Designing a nanobody against a PepSY domain-containing protein

The target is a PepSY domain-containing protein from Paenibacillus: MSELRKEVTEEEVKQIALQHIAQNPSNTFNYHFMSINKSINRYPCWSVIFETRTFNGDLVDGPLVLGIDEYGEIIFIG

The starting nanobody, numbered sequentially along its chain, is the initial baseline: QVQLQESGGGLVQAGGSLRLSCAAAGRTDSINAMGWFRQAPGKEREFVGTMRLSDGRTYYADSVKGRFIISRDNAKNTVYLQMNSLKPEDTAVYYCAAIVFDRSEGVFEFYWGQGTQVTVSS

Predicted structure:
Amino acid sequence: MSELRKEVTEEEVKQIALQHIAQNPSNTFNYHFMSINKSINRYPCWSVIFETRTFNGDLVDGPLVLGIDEYGEIIFIG
Amino acid sequence: QVQLQESGGGLVQAGGSLRLSCAAAGRTDSINAMGWFRQAPGKEREFVGTMRLSDGRTYYADSVKGRFIISRDNAKNTVYLQMNSLKPEDTAVYYCAAIVFDRSEGVFEFYWGQGTQVTVSS
């Protein structure tokens, strides 16, 4: 009997996004967590938003946004 | 609004190849990514792959990595899915998606095509 697919919590989504950032560092920028939101339109999707800063801490044009589905899969990085 | 039109579905033998197309119309300058999702009978719609339109970077589900390739024709606002080494498990309705980031609400909005059937016979 296969298990039902469990929806991820907001905290789990945040950790997935943070783990992705840690595993995929930039040679140019640091990414700082800014906010997390969930879309309620036609396809449920979490948006995890990171500020983009230089290594000196200066805010640059951004943000970096990860789209993560209800089951924890990263489906878009913008 | 964004309108999407898929084409290219059909019946193909296992091990074969098929290429899907998705043409976008409407407010296409606002689209951040385009991609593909699929839904097999009795299953939930699942992620297949997406392309970020600003730089062409692609992201794929593990189940299709190395077999499916997303490409685009910028002049026609069209994204393609090249499906190689097809398996019976790939049988599904394939949906094109356009993904728009709403900066004011901080969320992604999804626009869907009508779907195109892909059937892989053993």

The structures here are modeled, so read every effect on binding as a prediction, not a measurement.

How is predicted binding affected by glutamine in place of Phe108 and serine in place of Phe110, both in the binder's CDR3? Negatively. In the baseline, Phe108 lies against the target's Ser47, Val65, Gly67 and Phe76, while Phe110 meets its Tyr43, Cys45 and Ile75. The variant cannot be placed reliably on the target. Trading both rings for polar groups probably removes too much hydrophobic contact, so the baseline stands.

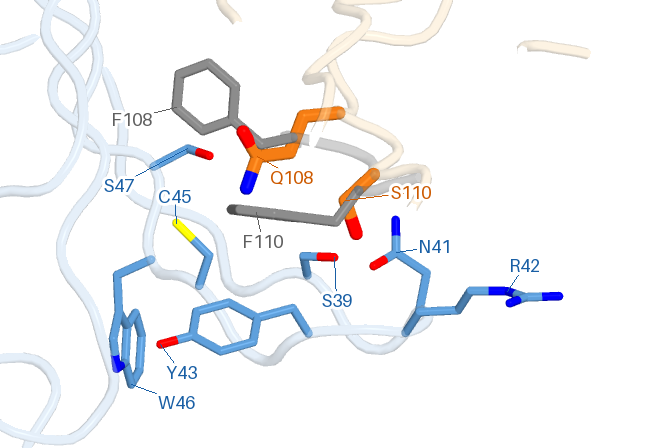
Glutamine at 108 and serine at 110 are laid onto the earlier pose near the target's Tyr43, Cys45 and Ser47, with old side chains gray, new ones orange and target residues blue. The close-ups each come from a single predicted structure, whose polar contacts are dashed; the description keeps to bonds found in a majority of the models.

Is the binder expected to attach better with aspartate in place of Gly106 and proline in place of Glu109 in CDR3? No, it should attach less well. The backbone of Gly106 hydrogen-bonds to the target's Asn37, and Glu109 only grazes its Asn41. With no dependable pose for the variant, the cause is uncertain: aspartate adds charge near the target's Ile49, and proline may distort the loop. Neither is kept.

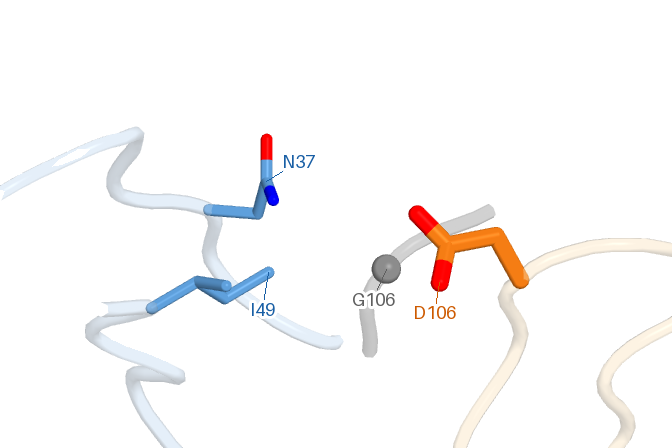
Aspartate at 106 is laid onto the earlier pose beside the target's Asn37 and Ile49.

Is arginine in place of the binder's Thr50, with leucine in place of Val107, an upgrade? No, it is a predicted downgrade. Thr50, in CDR2, hydrogen-bonds to the backbone of the target's Ile75, and Val107, in CDR3, rests on its Ser39. The variant finds no convincing binding position. A long, charged arginine may fit poorly where threonine sat, though leucine could contribute, and both are dropped.

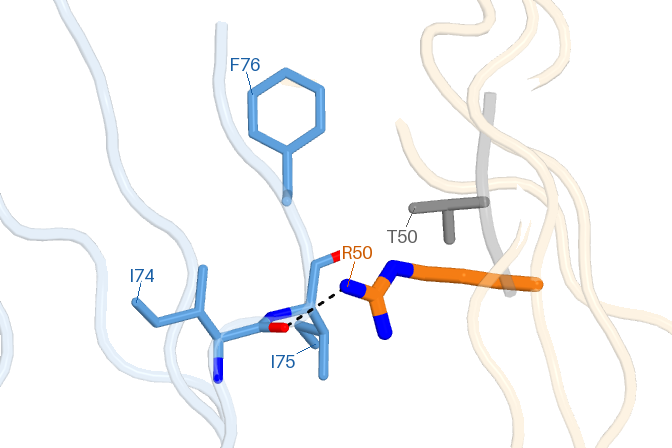
Arginine at 50 is shown with the target's Ile74, Ile75 and Phe76.

Is a variant with tyrosines in place of CDR3's Glu105 and Gly106 a poorer binder than the baseline? No, it is computed to be equivalent. Position 105 just brushes the target's Asn37 either way. Tyr106 keeps the backbone hydrogen bond to Asn37 and adds contact with the target's Met34 and Ile49. There seems to be room for a ring, but no evident reward, so the baseline stays.

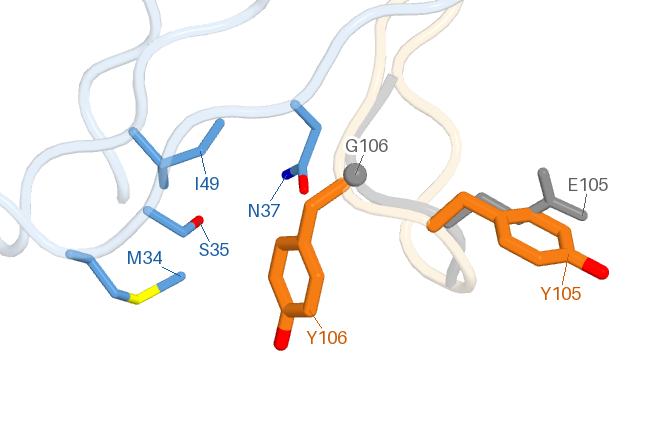
Tyrosines at 105 and 106 appear near the target's Met34, Asn37 and Ile49.

At a best estimate, does leucine in place of Tyr59 in CDR2 strengthen, weaken or preserve binding? It strengthens it greatly, by this prediction. Tyrosine rests only on the target's Ile77, whereas leucine reaches Ile74, Ile75, Phe76 and Ile77. The binder's Arg45 also gains contact with the target's Tyr43, and its Phe108 with Cys45. A smaller, more flexible side chain may let the binder settle closer to this hydrophobic stretch. This variant becomes the baseline.

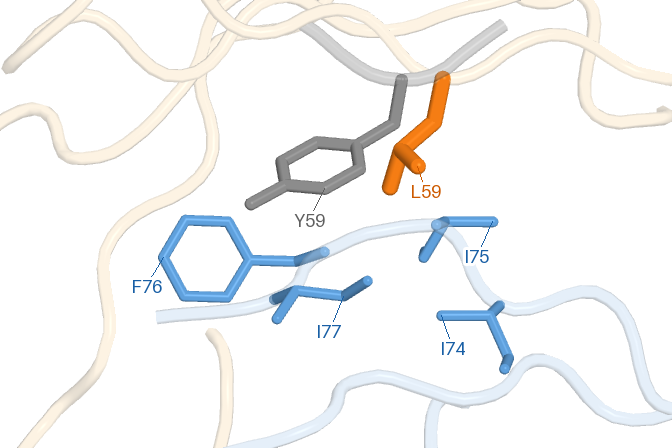
Leucine replaces tyrosine at 59 beside the target's Ile74, Ile75, Phe76 and Ile77.

If the budget covers only variants that improve binding, does leucine in place of the binder's Arg57, with tyrosine in place of Val107, qualify? It doesn't; predicted binding is flat. In CDR2, Leu57 reaches the target's Ile77, where arginine had no lasting contact. In CDR3, Tyr107 only skims the target's Ser39 and Ser47, where valine sat against Ser39. The changes may cancel or may both matter little, and neither is adopted.

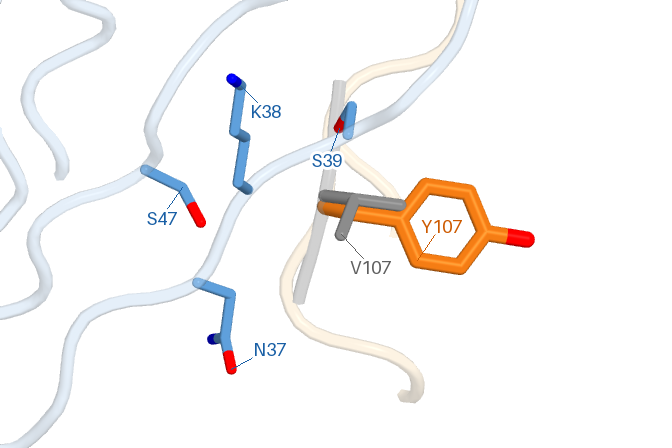
Tyrosine at 107 is shown near the target's Ser39 and Ser47.

What does proline in place of the binder's Leu59 do to modeled binding? It weakens it. Of the target stretch from Ile74 to Ile77, proline touches only Ile75. New contacts elsewhere, including a salt bridge from the binder's Glu44 to the target's Arg5, do not compensate. Proline is rigid and lacks a backbone amide hydrogen, so it may disturb the binder's strand here. Leucine stays.

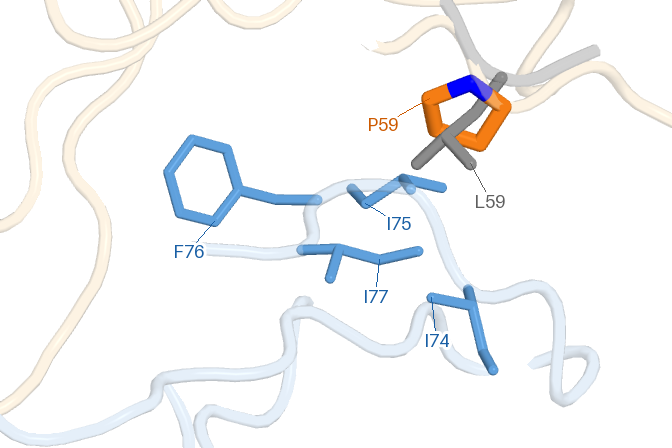
Proline at 59 faces the target's Ile74, Ile75, Phe76 and Ile77.

Should the binder attach better with methionine in place of Arg52 in CDR2 and aspartate in place of Glu109 in CDR3? Yes, it is predicted to attach better. Arg52 lay against the target's Phe76 and hydrogen-bonded to the backbone of Ile77; methionine gives up that bond and packs against both residues. Asp109 loses a faint contact with the target's Asn41, and the binder's Arg45 leaves Tyr43. An uncharged, flexible chain plausibly suits the greasy patch, but the mutations are not tested separately. Both enter the baseline.

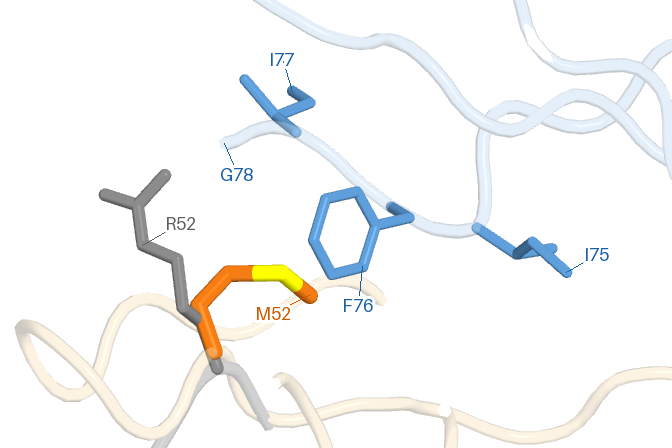
Methionine replaces arginine at 52 next to the target's Phe76 and Ile77.

Is aspartate in place of Asn32, in CDR1, an upgrade? No, the prediction is more of a sidegrade. The two side chains are similar in shape, and both lean on the target's Phe76. The binder's Arg45 regains contact with the target's Tyr43, without apparent benefit. The baseline keeps asparagine.

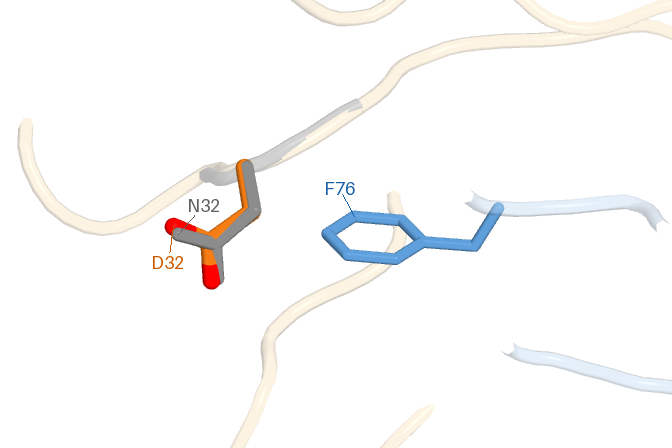
Aspartate at 32 is shown with the target's Phe76.

Does phenylalanine in place of CDR3's Gly106 make a poorer binder? No, an equivalent one in the model. The backbone hydrogen bonds to the target's Asn37 and Ser47 persist, and the ring reaches its Met34 and Ile49. As with tyrosine, the extra contact brings no clear gain, so glycine remains.

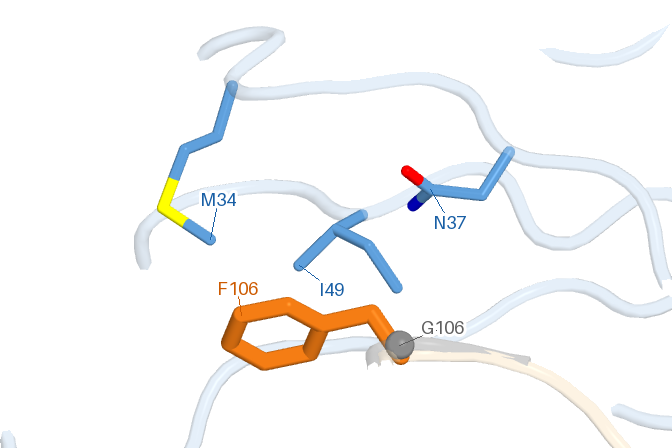
Phenylalanine at 106 sits near the target's Met34, Asn37 and Ile49.

Would isoleucines in place of Arg103 and Phe108, both in CDR3, strengthen, weaken or preserve binding? They preserve it, by this estimate. Position 103 loses a glancing contact with the target's Pro63. Ile108 still meets the target's Ser47 and Phe76 but gives up Cys45, Val65, Leu66 and Gly67, and its backbone bonds to Asn41 and Ser47 instead of Ser39. The binder's Ile99 now reaches Phe76, perhaps compensating. A smaller hydrophobic residue seems tolerable at 108, but the baseline is unchanged.

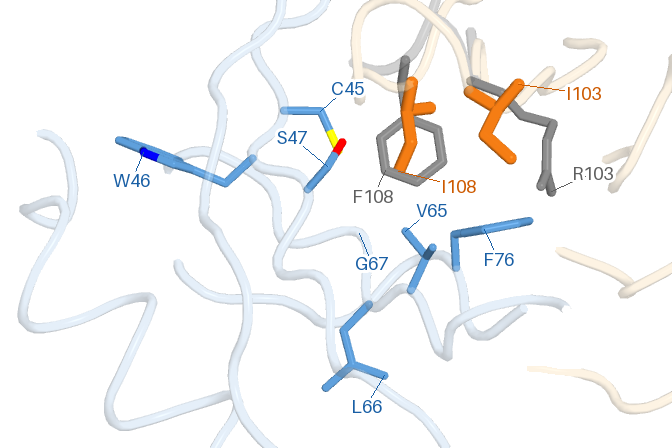
Isoleucines at 108 and 103 are shown with target residues including Ser47, Val65 and Phe76.

On a budget reserved for improvements, does aspartate in place of the binder's Thr50, with glycine in place of Phe110, qualify? It doesn't; predicted binding goes down. Asp50 loses the hydrogen bond to the target's Ile75 backbone. Gly110 forms a backbone bond to the target's Arg42 but abandons the packing against Tyr43, Cys45 and Ile75. New links from the binder's Asp109 and Trp112 to Arg42 fall short. The missing ring, the added charge or both could be responsible, and neither mutation is kept.

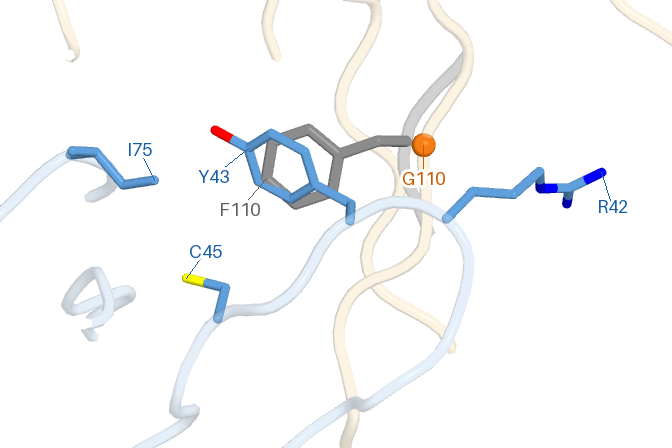
Glycine at 110 is shown with the target's Arg42, Tyr43, Cys45 and Ile75.

How is computed binding affected by glycine in place of Thr50 and valine in place of Arg57, both in CDR2? It isn't, really. The hydrogen bond to the target's Ile75 and a light touch on its Ile77 disappear, while the binder's Asp109 and Trp112 again engage the target's Arg42. Threonine's bond therefore looks dispensable, and its loss alone is unlikely to explain the earlier setbacks at 50. The baseline holds.

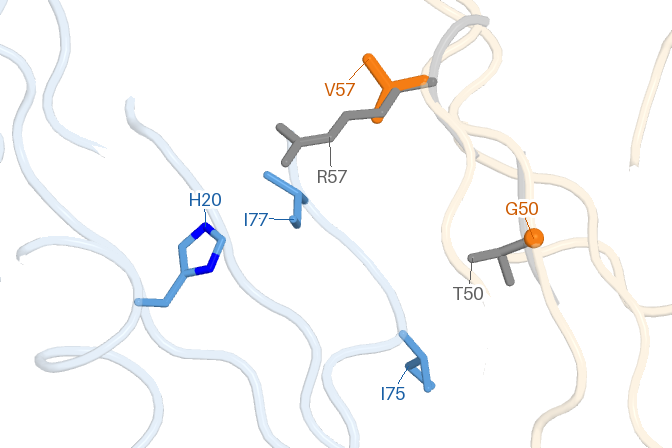
Glycine at 50 and valine at 57 appear near the target's Ile75 and Ile77.

With glycine in place of Phe101 in CDR3, is the binder expected to attach better? No, it should attach far less well. The ring covers the target's Ile49 and Val65, and glycine makes no lasting contact. The binder's Gly106, Val107 and Phe108 also lose their contacts with the target's Asn37, Ser39 and Leu66, respectively. Phe101 probably both buries hydrophobic surface and steadies the loop, and it is retained.

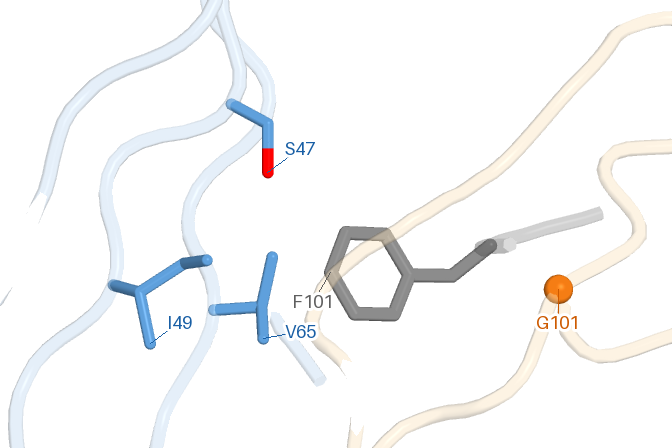
Glycine replaces phenylalanine at 101 opposite the target's Ile49 and Val65.

Is glutamate in place of the binder's Leu59 an upgrade? No, it is a predicted sidegrade. Glutamate keeps only the target's Ile77, which the binder's Met52 no longer touches. Meanwhile, the binder's Glu44 and Trp112 gain hydrogen bonds to the target's Tyr71 and Arg42. These may offset the lost packing, but the contacts do not fully explain the result. Leucine stays, although its broad hydrophobic contact appears not to be essential.

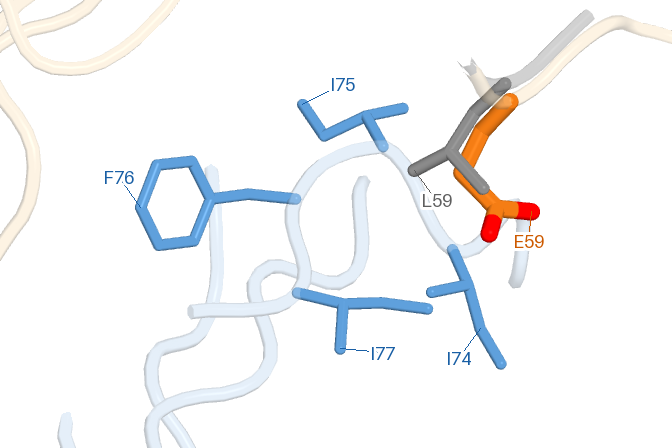
Glutamate at 59 is shown beside the target's Ile74, Ile75, Phe76 and Ile77.

Is a variant with aspartate in place of Asn32 in CDR1 and arginine in place of Glu105 in CDR3 a poorer binder than the baseline? No, it is predicted to be a better one. Position 32 still rests on the target's Phe76, and 105 still only brushes its Asn37. Elsewhere, the binder's Arg45 packs against the target's Arg42 and Tyr43, and its Arg103 hydrogen-bonds to the backbone of Gly62. Since Asp32 alone made little difference, the gain points to Arg105 or the combination, though their own contacts do not explain it. Both are carried forward.

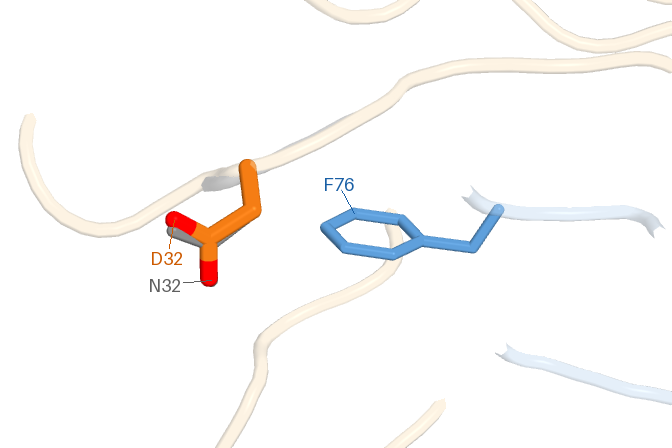
Aspartate replaces asparagine at 32 alongside the target's Phe76.

This last baseline is the best design overall, with Asp32, Met52, Leu59, Arg105 and Asp109, and is predicted to bind far better than the start, in a confidently modeled pose: QVQLQESGGGLVQAGGSLRLSCAAAGRTDSIDAMGWFRQAPGKEREFVGTMMLSDGRTLYADSVKGRFIISRDNAKNTVYLQMNSLKPEDTAVYYCAAIVFDRSRGVFDFYWGQGTQVTVSS

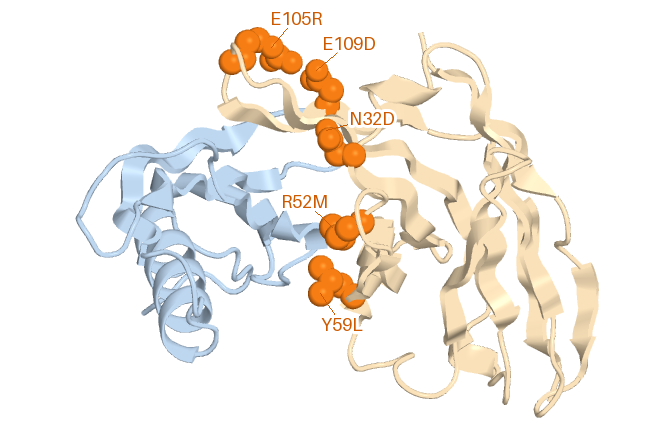
The whole final complex shows the target in pale blue and the binder in pale orange, with side chains that differ from the start as orange spheres.

For this target, the predictions favor hydrophobic coverage from CDR3: phenylalanine at 101 over the target's Ile49 and Val65, phenylalanine or isoleucine at 108 against Ser47 and Phe76, and probably a ring at 110 against Tyr43, Cys45 and Ile75. The loop's backbone adds hydrogen bonds to the target's Asn37, Ser39 and Ser47. Along the target's Ile74 to Ile77, they favor leucine at binder position 59, with glutamate tolerated, a small uncharged residue at 50, and methionine at 52, tested only alongside Asp109. Arginine at 105 is favored together with Asp32.

The predictions argue against glycine at 101 and against tyrosine or proline at 59. Less certainly, because these come from paired mutations, they disfavor charge at 50, polar side chains at 108 and 110, glycine at 110, and aspartate at 106 with proline at 109. Extra contact is not enough in itself: rings at 106 touch more of the target with no predicted gain.